An arginine, long and positively charged, stands in a loop beside a histidine and a proline, next to a stretch of strands bearing both hydrophobic and charged side chains. This site belongs to the target, a bacterial cytotoxic translational repressor of a toxin-antitoxin stability system. The binder is a 120-residue nanobody. All structures and binding effects here are computed predictions, not measurements.

Target sequence: MVKIQKILEKKEIVIELKKRDLIKQYRKAKQYLLQGNTLQTKFKERHPKGSGIWYFRINKQYRALGVFNDEGDLIIFKIDNHQ

Starting nanobody: EVQLVESGGGVVQPGRSLRLSCAASGFTFSSYLFHWVRQAPGKGLEWIGWIFIGGITHYNPSLKSLVTISRDDSTNTLYLQMNSLRAEDTAIYYCARDSLFGFGLGFDYWGKGTLVTVSS

Predicted starting complex, target first:
């Protein structure tokens, strides 16, 4: 089971979330992930297993992509429209 | 125009080391993940690892002890250091930009590759 210490965002991610009016939904998804709720957020590793690149759902339209640093923090670096 | 150009390949003796380079141009280098992959004669593609800004790396577990990926953001260049080369490491080596799309690893731009031949 993957444990997330903190979720950190690159600077431009906060700007993108505001631009797309996603801040509230993102914060909710972030809270679920930090509580260990990977099912609600669809937190998954990109194929193949061991790729080290992860995503979670913000809403039906958008997802966030991230990678772990050595401290176990998930560094969010892209907001993607997966529809 | 997005370009990725690998270099540093050649013929090397078993047990030696080799450093490959990948020069990137035509896009914002710091915004992307980059992969090294290789293809041995008659085989499929084998993923080696990726690197992200800040030096964050991730490796194929079967190759982790043999390779090191690094980057120089001042020259937009990626490196693959390979140690203790064996005949089975003979392959064309590619650098590739992650598309950042889809549910699996995907690459939107590739270099032409650089051939490494390990022979006695």
């Amino acid at each position: 089971m993957v444990k997330i210490q903190k979720i950190l965002e690159k600077k431009e991610i906060v700007i993108e979330l505001k631009k797309r009016d996603l801040i509230k939904q993102y914060r909710k998804a972030k809270q679920y992930l930090l509580q260990g709720n990977t099912l609600q957020t669809k937190f998954k590793e990109r194929h193949p297993k061991g790729s080290g690149i992860w995503y979670f759902r913000i809403n039906k339209q958008y997802r966030a992509l991230g990678v772990f640093n050595d401290e176990g923090d998930l560094i969010i670096f892209k907001i993607d429209n997966h529809q | 125009e997005v370009q990725l150009v690998e270099s540093g390949g050649g013929v090397v003796q078993p047990g030696r080391s080799l450093r490959l380079s990948c020069a990137a141009s035509g896009f914002t280098f710091s915004s992307y993940l980059f992969h090294w992959v290789r293809q041995a004669p008659g085989k499929g593609l084998e993923w080696i690892g990726w690197i992200f800004i800040g030096g964050i790396t991730h490796y194929n577990p079967s190759l982790k002890s043999l390779v090191t990926i690094s980057r120089d953001d001042s020259t937009n260049t990626l490196y693959l250091q390979m140690n203790s080369l064996r005949a089975e490491d003979t392959a064309i080596y590619y650098c590739a930009r992650d598309s950042l799309f889809g549910f699996g690893l995907g690459f939107d731009y590739w270099g032409k590759g650089t051939l490494v031949t390990v022979s006695s």

The starting nanobody, which is the first working design, cannot be placed on the target with confidence.

Round 1. Applied to this binder, Phe52Tyr in CDR2 is predicted to be neutral for binding. The ring gains a hydroxyl, but neither version settles into a reliable pose, so there are no contacts to compare. Phe52 stays.

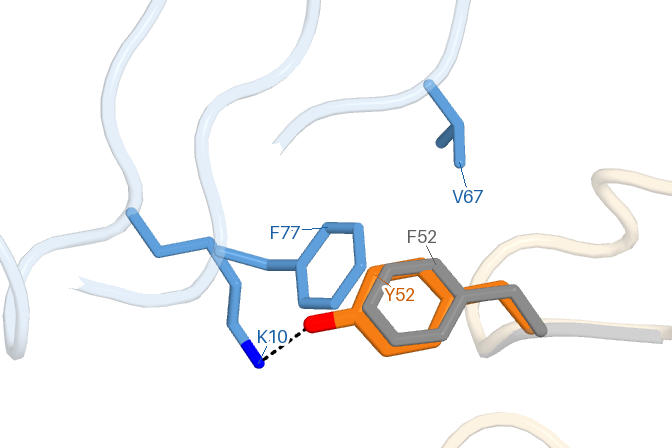
Phe52Tyr, with the old side chain in gray, the new one in orange and target Lys10, Val67 and Phe77 in blue. Dashes in these pictures mark polar contacts in a single prediction; the discussion ignores those that don't recur across predictions.

Round 2. The variant with Trp50Val in CDR2 and Phe103Thr in CDR3 is dropped, with weaker predicted binding. Two large aromatics give way to small branched side chains. Lost hydrophobic surface may be the cost, but the pose remains too uncertain to tell.

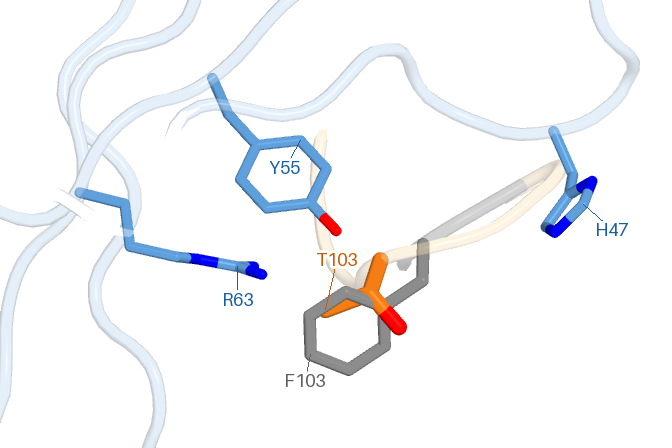
Phe103Thr with target His47, Tyr55 and Arg63.

Round 3. With Phe101Lys and Gly106Glu, both in CDR3, the modelled grip tightens greatly, and a confident pose appears. Lys101 forms a salt bridge with target Asp80, and its backbone hydrogen-bonds to target Arg46, the loop arginine. Glu106 only grazes that arginine. The new charge pair is a plausible anchor, though this round cannot divide the credit. Both mutations enter the working design.

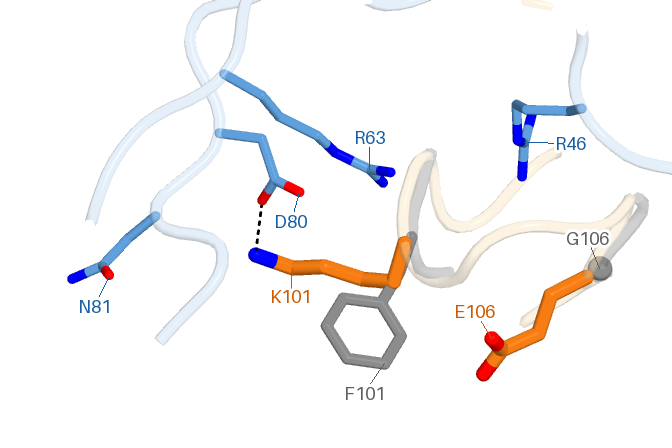
Phe101Lys and Gly106Glu with target Arg46, Arg63, Asp80 and Asn81.

Round 4. Leu33Asn in CDR1 and Leu105Val in CDR3 are together predicted to be highly detrimental. In the working design, Leu33 rests on target Ile53, while Leu105 lies against target Pro48 and Ser51 and pairs its backbone with that of target His47. The variant has no dependable pose and is discarded. Making one leucine polar and shortening the other probably undermines this packing.

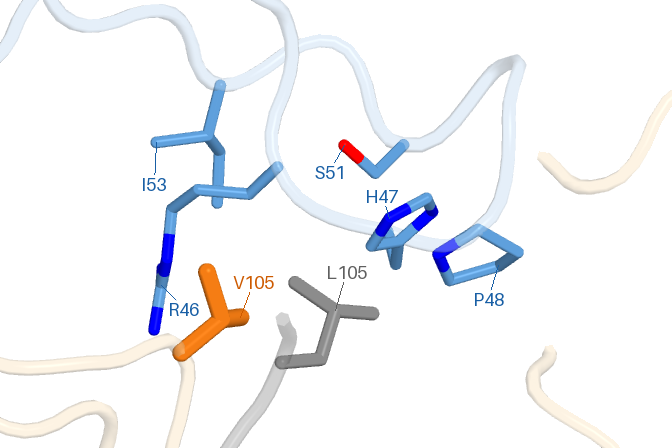
Leu105Val, laid onto the earlier design's pose, with target Arg46, His47, Pro48, Ser51 and Ile53.

Round 5. The variant with Ile56Trp in CDR2 and Gly104Tyr in CDR3 is set aside, as it is expected to bind worse. Ile56 only brushes target Val67, Phe68 and Asn69, whereas Trp56 presses on target Asn69 and Ile75. Tyr104 keeps the glycine's backbone bond to target Arg46 and adds contact with His47 next to it. The extra packing does not explain the loss.

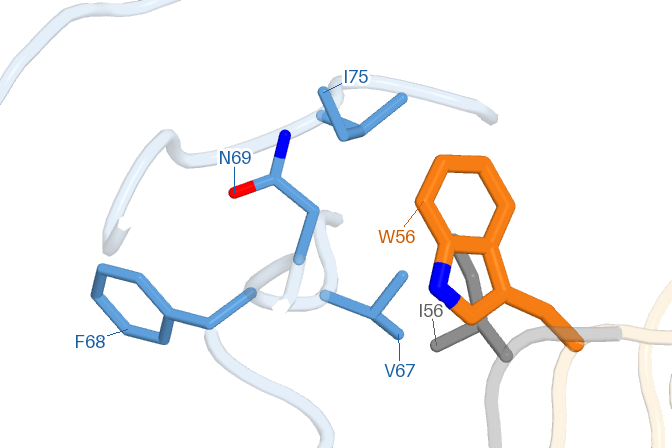
Ile56Trp with target Val67, Phe68, Asn69 and Ile75.

Round 6. With Ile53Asp in the binder's CDR2, the predicted grip tightens. The isoleucine hardly reaches target Lys10, but the aspartate forms a salt bridge with it. Binder Ser30 also gains a backbone hydrogen bond to that lysine, and binder Ile56 settles against target Asn69. A carboxylate appears to suit this positive neighbour better than a hydrocarbon does. Asp53 is carried forward.

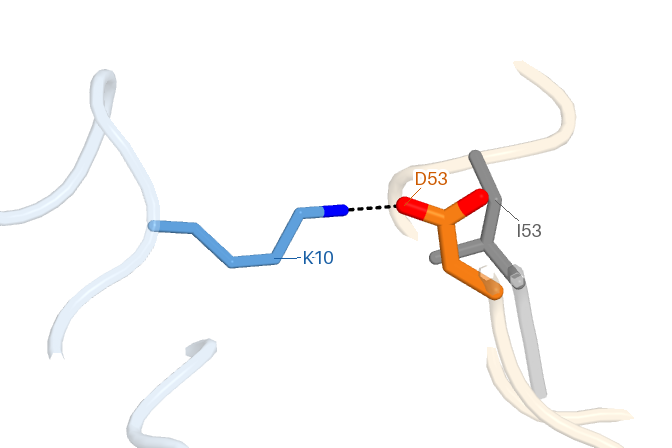
Binder Ile53Asp with target Lys10.

Round 7. Trp50Ser is predicted to be strongly detrimental to binding. Trp50 hydrogen-bonds to the backbone of target Ser51 and covers target Gly52, Ile53 and Val67. Serine merely skims Ser51. Binder His58 also loses its bond to target Gly50, and binder Leu105 its packing on Ser51. The indole seems to provide both a broad surface and support for nearby contacts, and it stays.

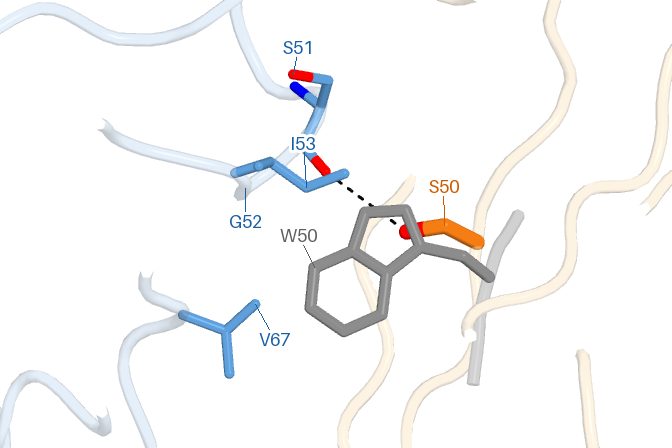
Trp50Ser with target Ser51, Gly52, Ile53 and Val67.

Round 8. The variant with His58Phe in CDR2 and Phe103Pro is dropped for weaker computed binding. Phe58 still lies on target Ser51 and Gly52 but cannot make the histidine's hydrogen bond to the backbone of target Gly50. Pro103 retains the backbone bond with target His47 and the contact with target Tyr55, yet binder Lys101 loses its salt bridge to target Asp80. Either polar loss could matter.

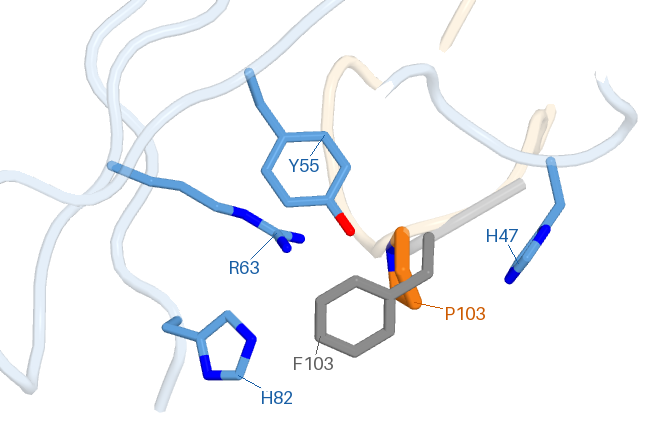
Phe103Pro with target His47, Tyr55, Arg63 and His82.

Round 9. The modelled grip of the Ile56Tyr variant loosens. Tyrosine meets target Asn69 as isoleucine does, but binder Phe52 comes away from target Val67. The larger ring may disturb neighbouring packing while adding little of its own. Ile56 stays.

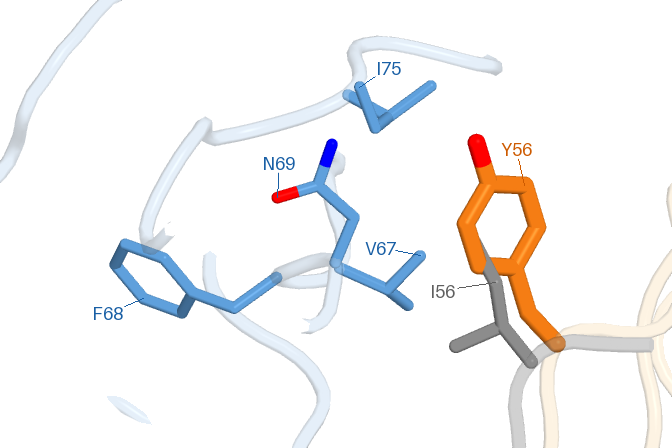
Ile56Tyr with target Val67, Phe68, Asn69 and Ile75.

Round 10. Leu105Ile is predicted to be neutral for binding. The backbone bond with target His47 and the contact with target Ser51 persist, while the side chain trades target Pro48 for target Ile53. Binder Ile56 and Phe103 pick up target Val67 and His82, respectively, without clear benefit. The two isomers look about equally suitable, and the working design keeps leucine.

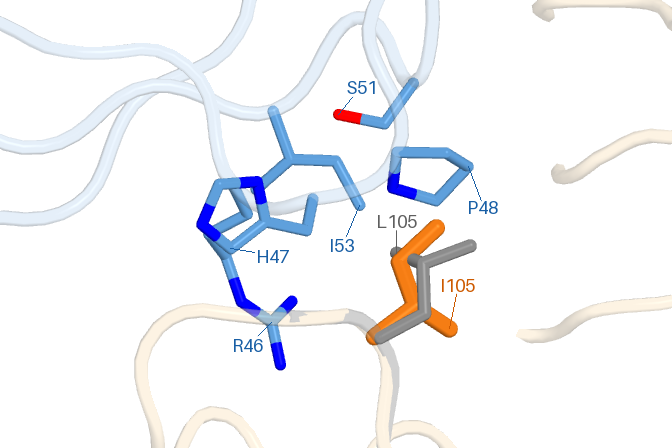
Leu105Ile with target Arg46, His47, Pro48, Ser51 and Ile53.

Round 11. The Phe52Trp and Gly104His variant is rejected, with poorer predicted binding. Phe52 sits against target Lys10, Val67 and Phe77, and tryptophan gives up Val67. His104 keeps the backbone bond to target Arg46 and leans on target His47. Binder Ser30 loses its bond to Lys10, and binder Ile56 leaves target Asn69. Added bulk at either position may spoil the fit.

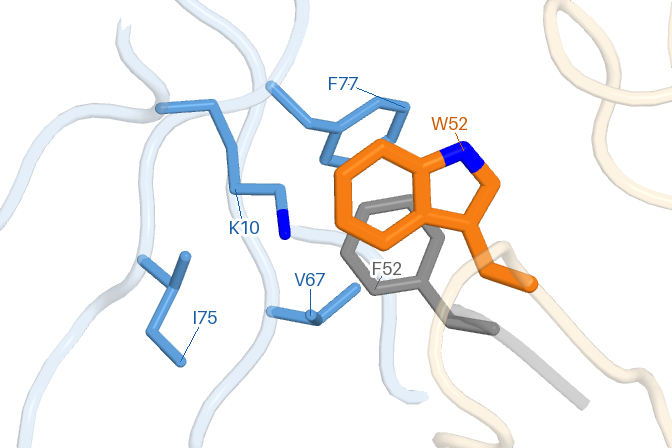
Phe52Trp with target Lys10, Val67, Ile75 and Phe77.

Round 12. With Trp50Thr and the CDR3 mutation Asp98Glu, the computed grip loosens sharply. Asp98 forms a salt bridge with target Arg46, and the longer glutamate keeps it while also bridging to target Lys78 and contacting target Phe77. Thr50, however, retains only a faint touch on target Val67. The pose shifts: binder His35 and Trp47 find new contacts, binder Leu33 slides from target Ile53 to Phe77, and binder Ser30 and Ile56 lose contacts. The missing indole is the likely cause, given round 7. Neither mutation is kept.

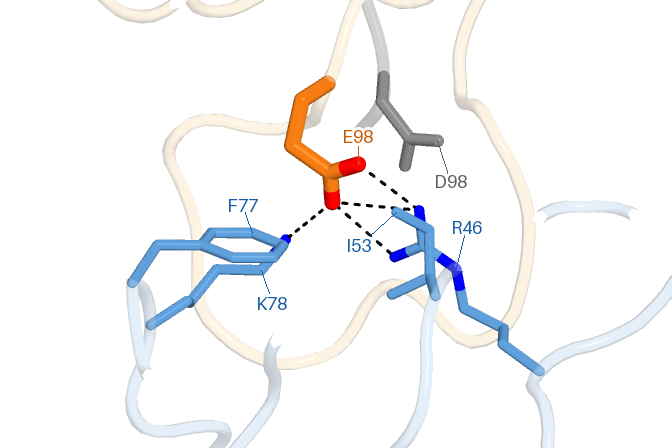
Asp98Glu with target Arg46, Ile53, Phe77 and Lys78.

Round 13. Trp50Val alone is predicted to be severely detrimental. Valine lacks the indole's hydrogen bond and scarcely reaches target Ser51 and Ile53. Binder Trp47 moves onto target Pro48 and Gly50, Leu33 again swaps partners, and binder Ser30 and Phe52 lose contacts with target Lys10. A small side chain seems insufficient here even when hydrophobic, so Trp50 remains.

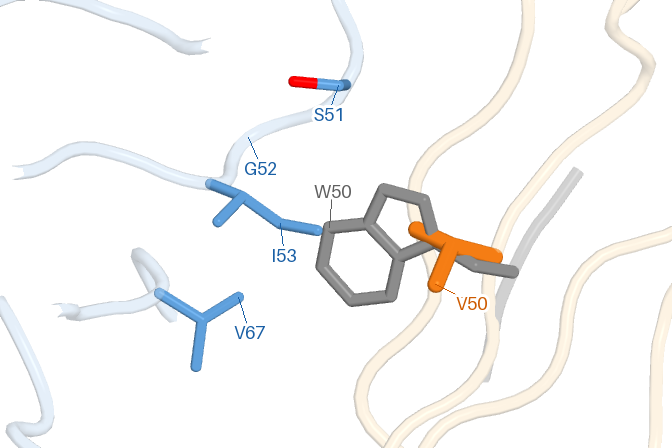
Trp50Val with target Ser51, Gly52, Ile53 and Val67.

Round 14. The Lys101Phe variant, a reversion, is dropped because it is expected to bind worse. The backbone bond to target Arg46 survives, but a nonpolar ring now lies against target Asp80 in place of the salt bridge. This isolates a benefit of lysine, most likely its charge.

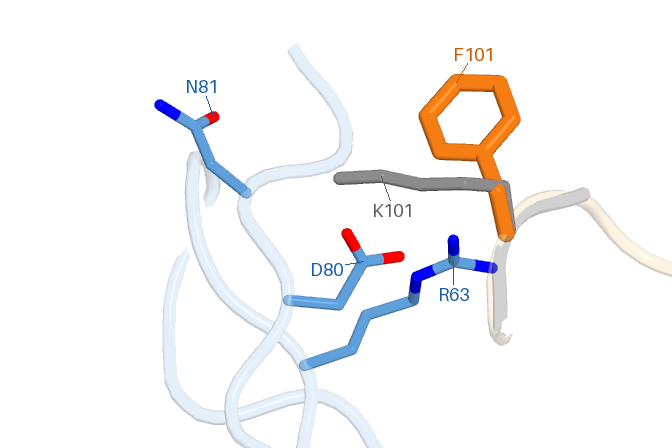
Lys101Phe with target Arg63, Asp80 and Asn81.

Round 15. The predicted grip of the Ile56Asn variant loosens. Packing against target Asn69 gives way to a hydrogen bond with the backbone of target Phe68, and the backbone of binder Leu100 gains one to target Arg63. These bonds may not repay the cost of stripping water from an amide and losing nonpolar contact. Ile56 is retained.

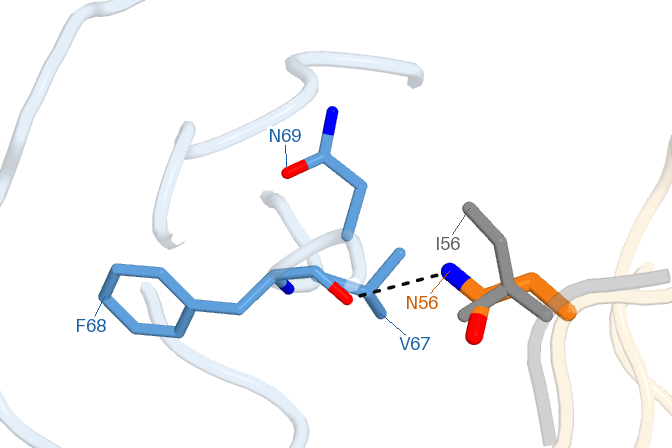
Ile56Asn with target Val67, Phe68 and Asn69.

Round 16. Applied together, Lys101Phe and Phe103Gly are predicted to be detrimental. The salt bridge to target Asp80 disappears again. Gly103 holds the backbone bond with target His47 but has no ring to set against target Tyr55, and binder Leu100 leaves target Leu65. New contacts from binder Ile56 and Gly102 apparently do not compensate. Since Lys101Phe is unfavorable alone, the glycine's share is unclear. Neither is adopted.

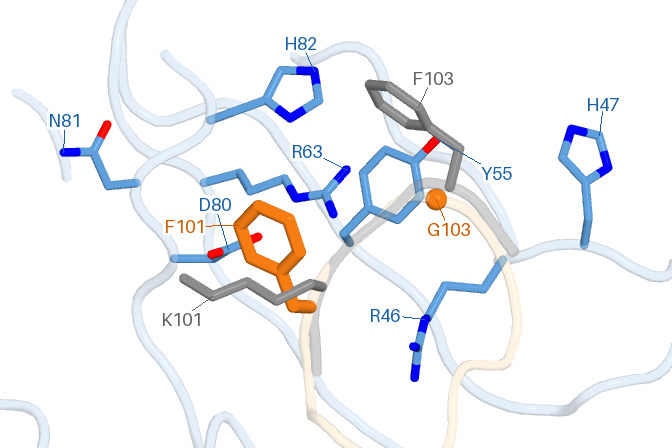
Phe103Gly and Lys101Phe with target Arg46, His47, Tyr55, Arg63, Asp80, Asn81 and His82.

Round 17. The Leu33Ile and Leu105Ile variant is a keeper, with better predicted binding. Ile33 holds the leucine's contact with target Ile53 and adds target Phe77. Ile105 leaves target Pro48 and lies against target Arg46, Ser51 and Ile53, its backbone bond intact, while binder Ile56 gains target Val67. Leu105Ile alone is neutral on the same background, which points to Ile33, perhaps acting jointly with Ile105, as a better fit to the hydrophobic patch. Both join the working design.

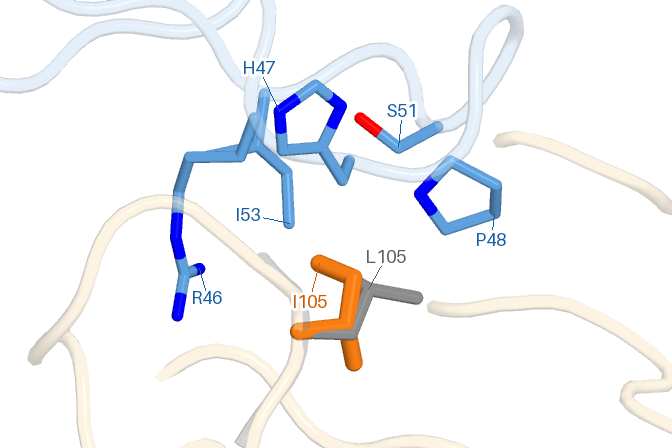
Leu105Ile with target Arg46, His47, Pro48, Ser51 and Ile53.

Round 18. With Asp98Gly and Ile105Val, the modelled grip loosens greatly. Gly98 loses the salt bridge to target Arg46 and makes no lasting contact. Val105 keeps the backbone bond with target His47 but sheds the isoleucine's packing, and binder Leu100 leaves target Leu65. Binder Ser99 and Lys101 gain hydrogen bonds, but the lost charge pair, the shorter side chain or both probably outweigh them. The variant is discarded.

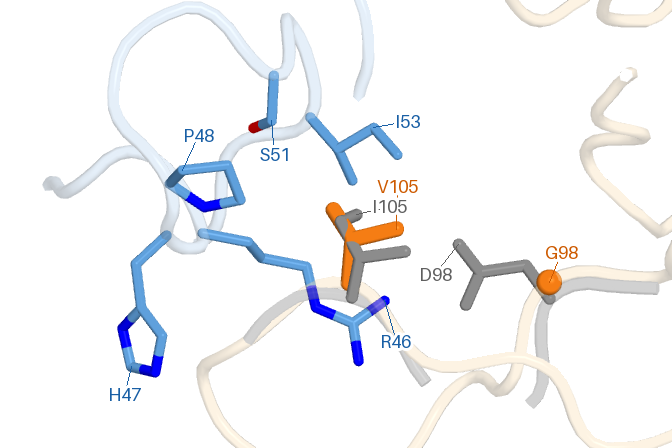
Ile105Val and Asp98Gly with target Arg46, His47, Pro48, Ser51 and Ile53.

The best design overall is that of round 17, carrying Leu33Ile, Ile53Asp, Phe101Lys, Leu105Ile and Gly106Glu. It has a confidently modelled interface and is predicted to bind far better than the start.

Final sequence: EVQLVESGGGVVQPGRSLRLSCAASGFTFSSYIFHWVRQAPGKGLEWIGWIFDGGITHYNPSLKSLVTISRDDSTNTLYLQMNSLRAEDTAIYYCARDSLKGFGIEFDYWGKGTLVTVSS

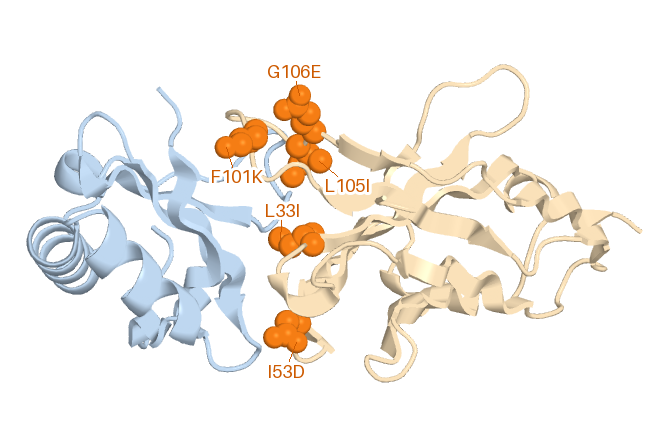
The whole final complex, with the target in pale blue, the binder in pale orange and the side chains that differ from the start as orange spheres.

Against this target, the predictions favor hydrophobic packing combined with matched charges. The clearest requirement is binder Trp50, whose broad ring covers target Gly52, Ile53 and Val67 while hydrogen-bonding to the backbone of target Ser51. Binder Ile33, Phe52 and Leu100 extend the packing over target Phe77, and a medium aliphatic side chain fares best among those tried at binder position 56.

The favored charges are an acid at binder position 53 facing target Lys10 and a base at 101 facing target Asp80, each supported by a single mutation. Binder Asp98 pairs with target Arg46, though its contribution is never isolated. The CDR3 backbone from 101 to 105 hydrogen-bonds to target Arg46, His47 and Arg63, with Phe103 resting on target Tyr55 and leucine or isoleucine at 105 lining the target loop. Binder His58 adds a bond to that loop's backbone.

The predictions argue against small residues at binder position 50, aromatics or asparagine at 56, and phenylalanine at 101. On the less certain evidence of paired mutations, they also disfavor asparagine at 33, tryptophan at 52, phenylalanine at 58, glycine at 98, loss of the aromatic ring at 103, bulk at 104 and valine at 105. A new contact is rarely favored when it costs the indole's packing or an established salt bridge.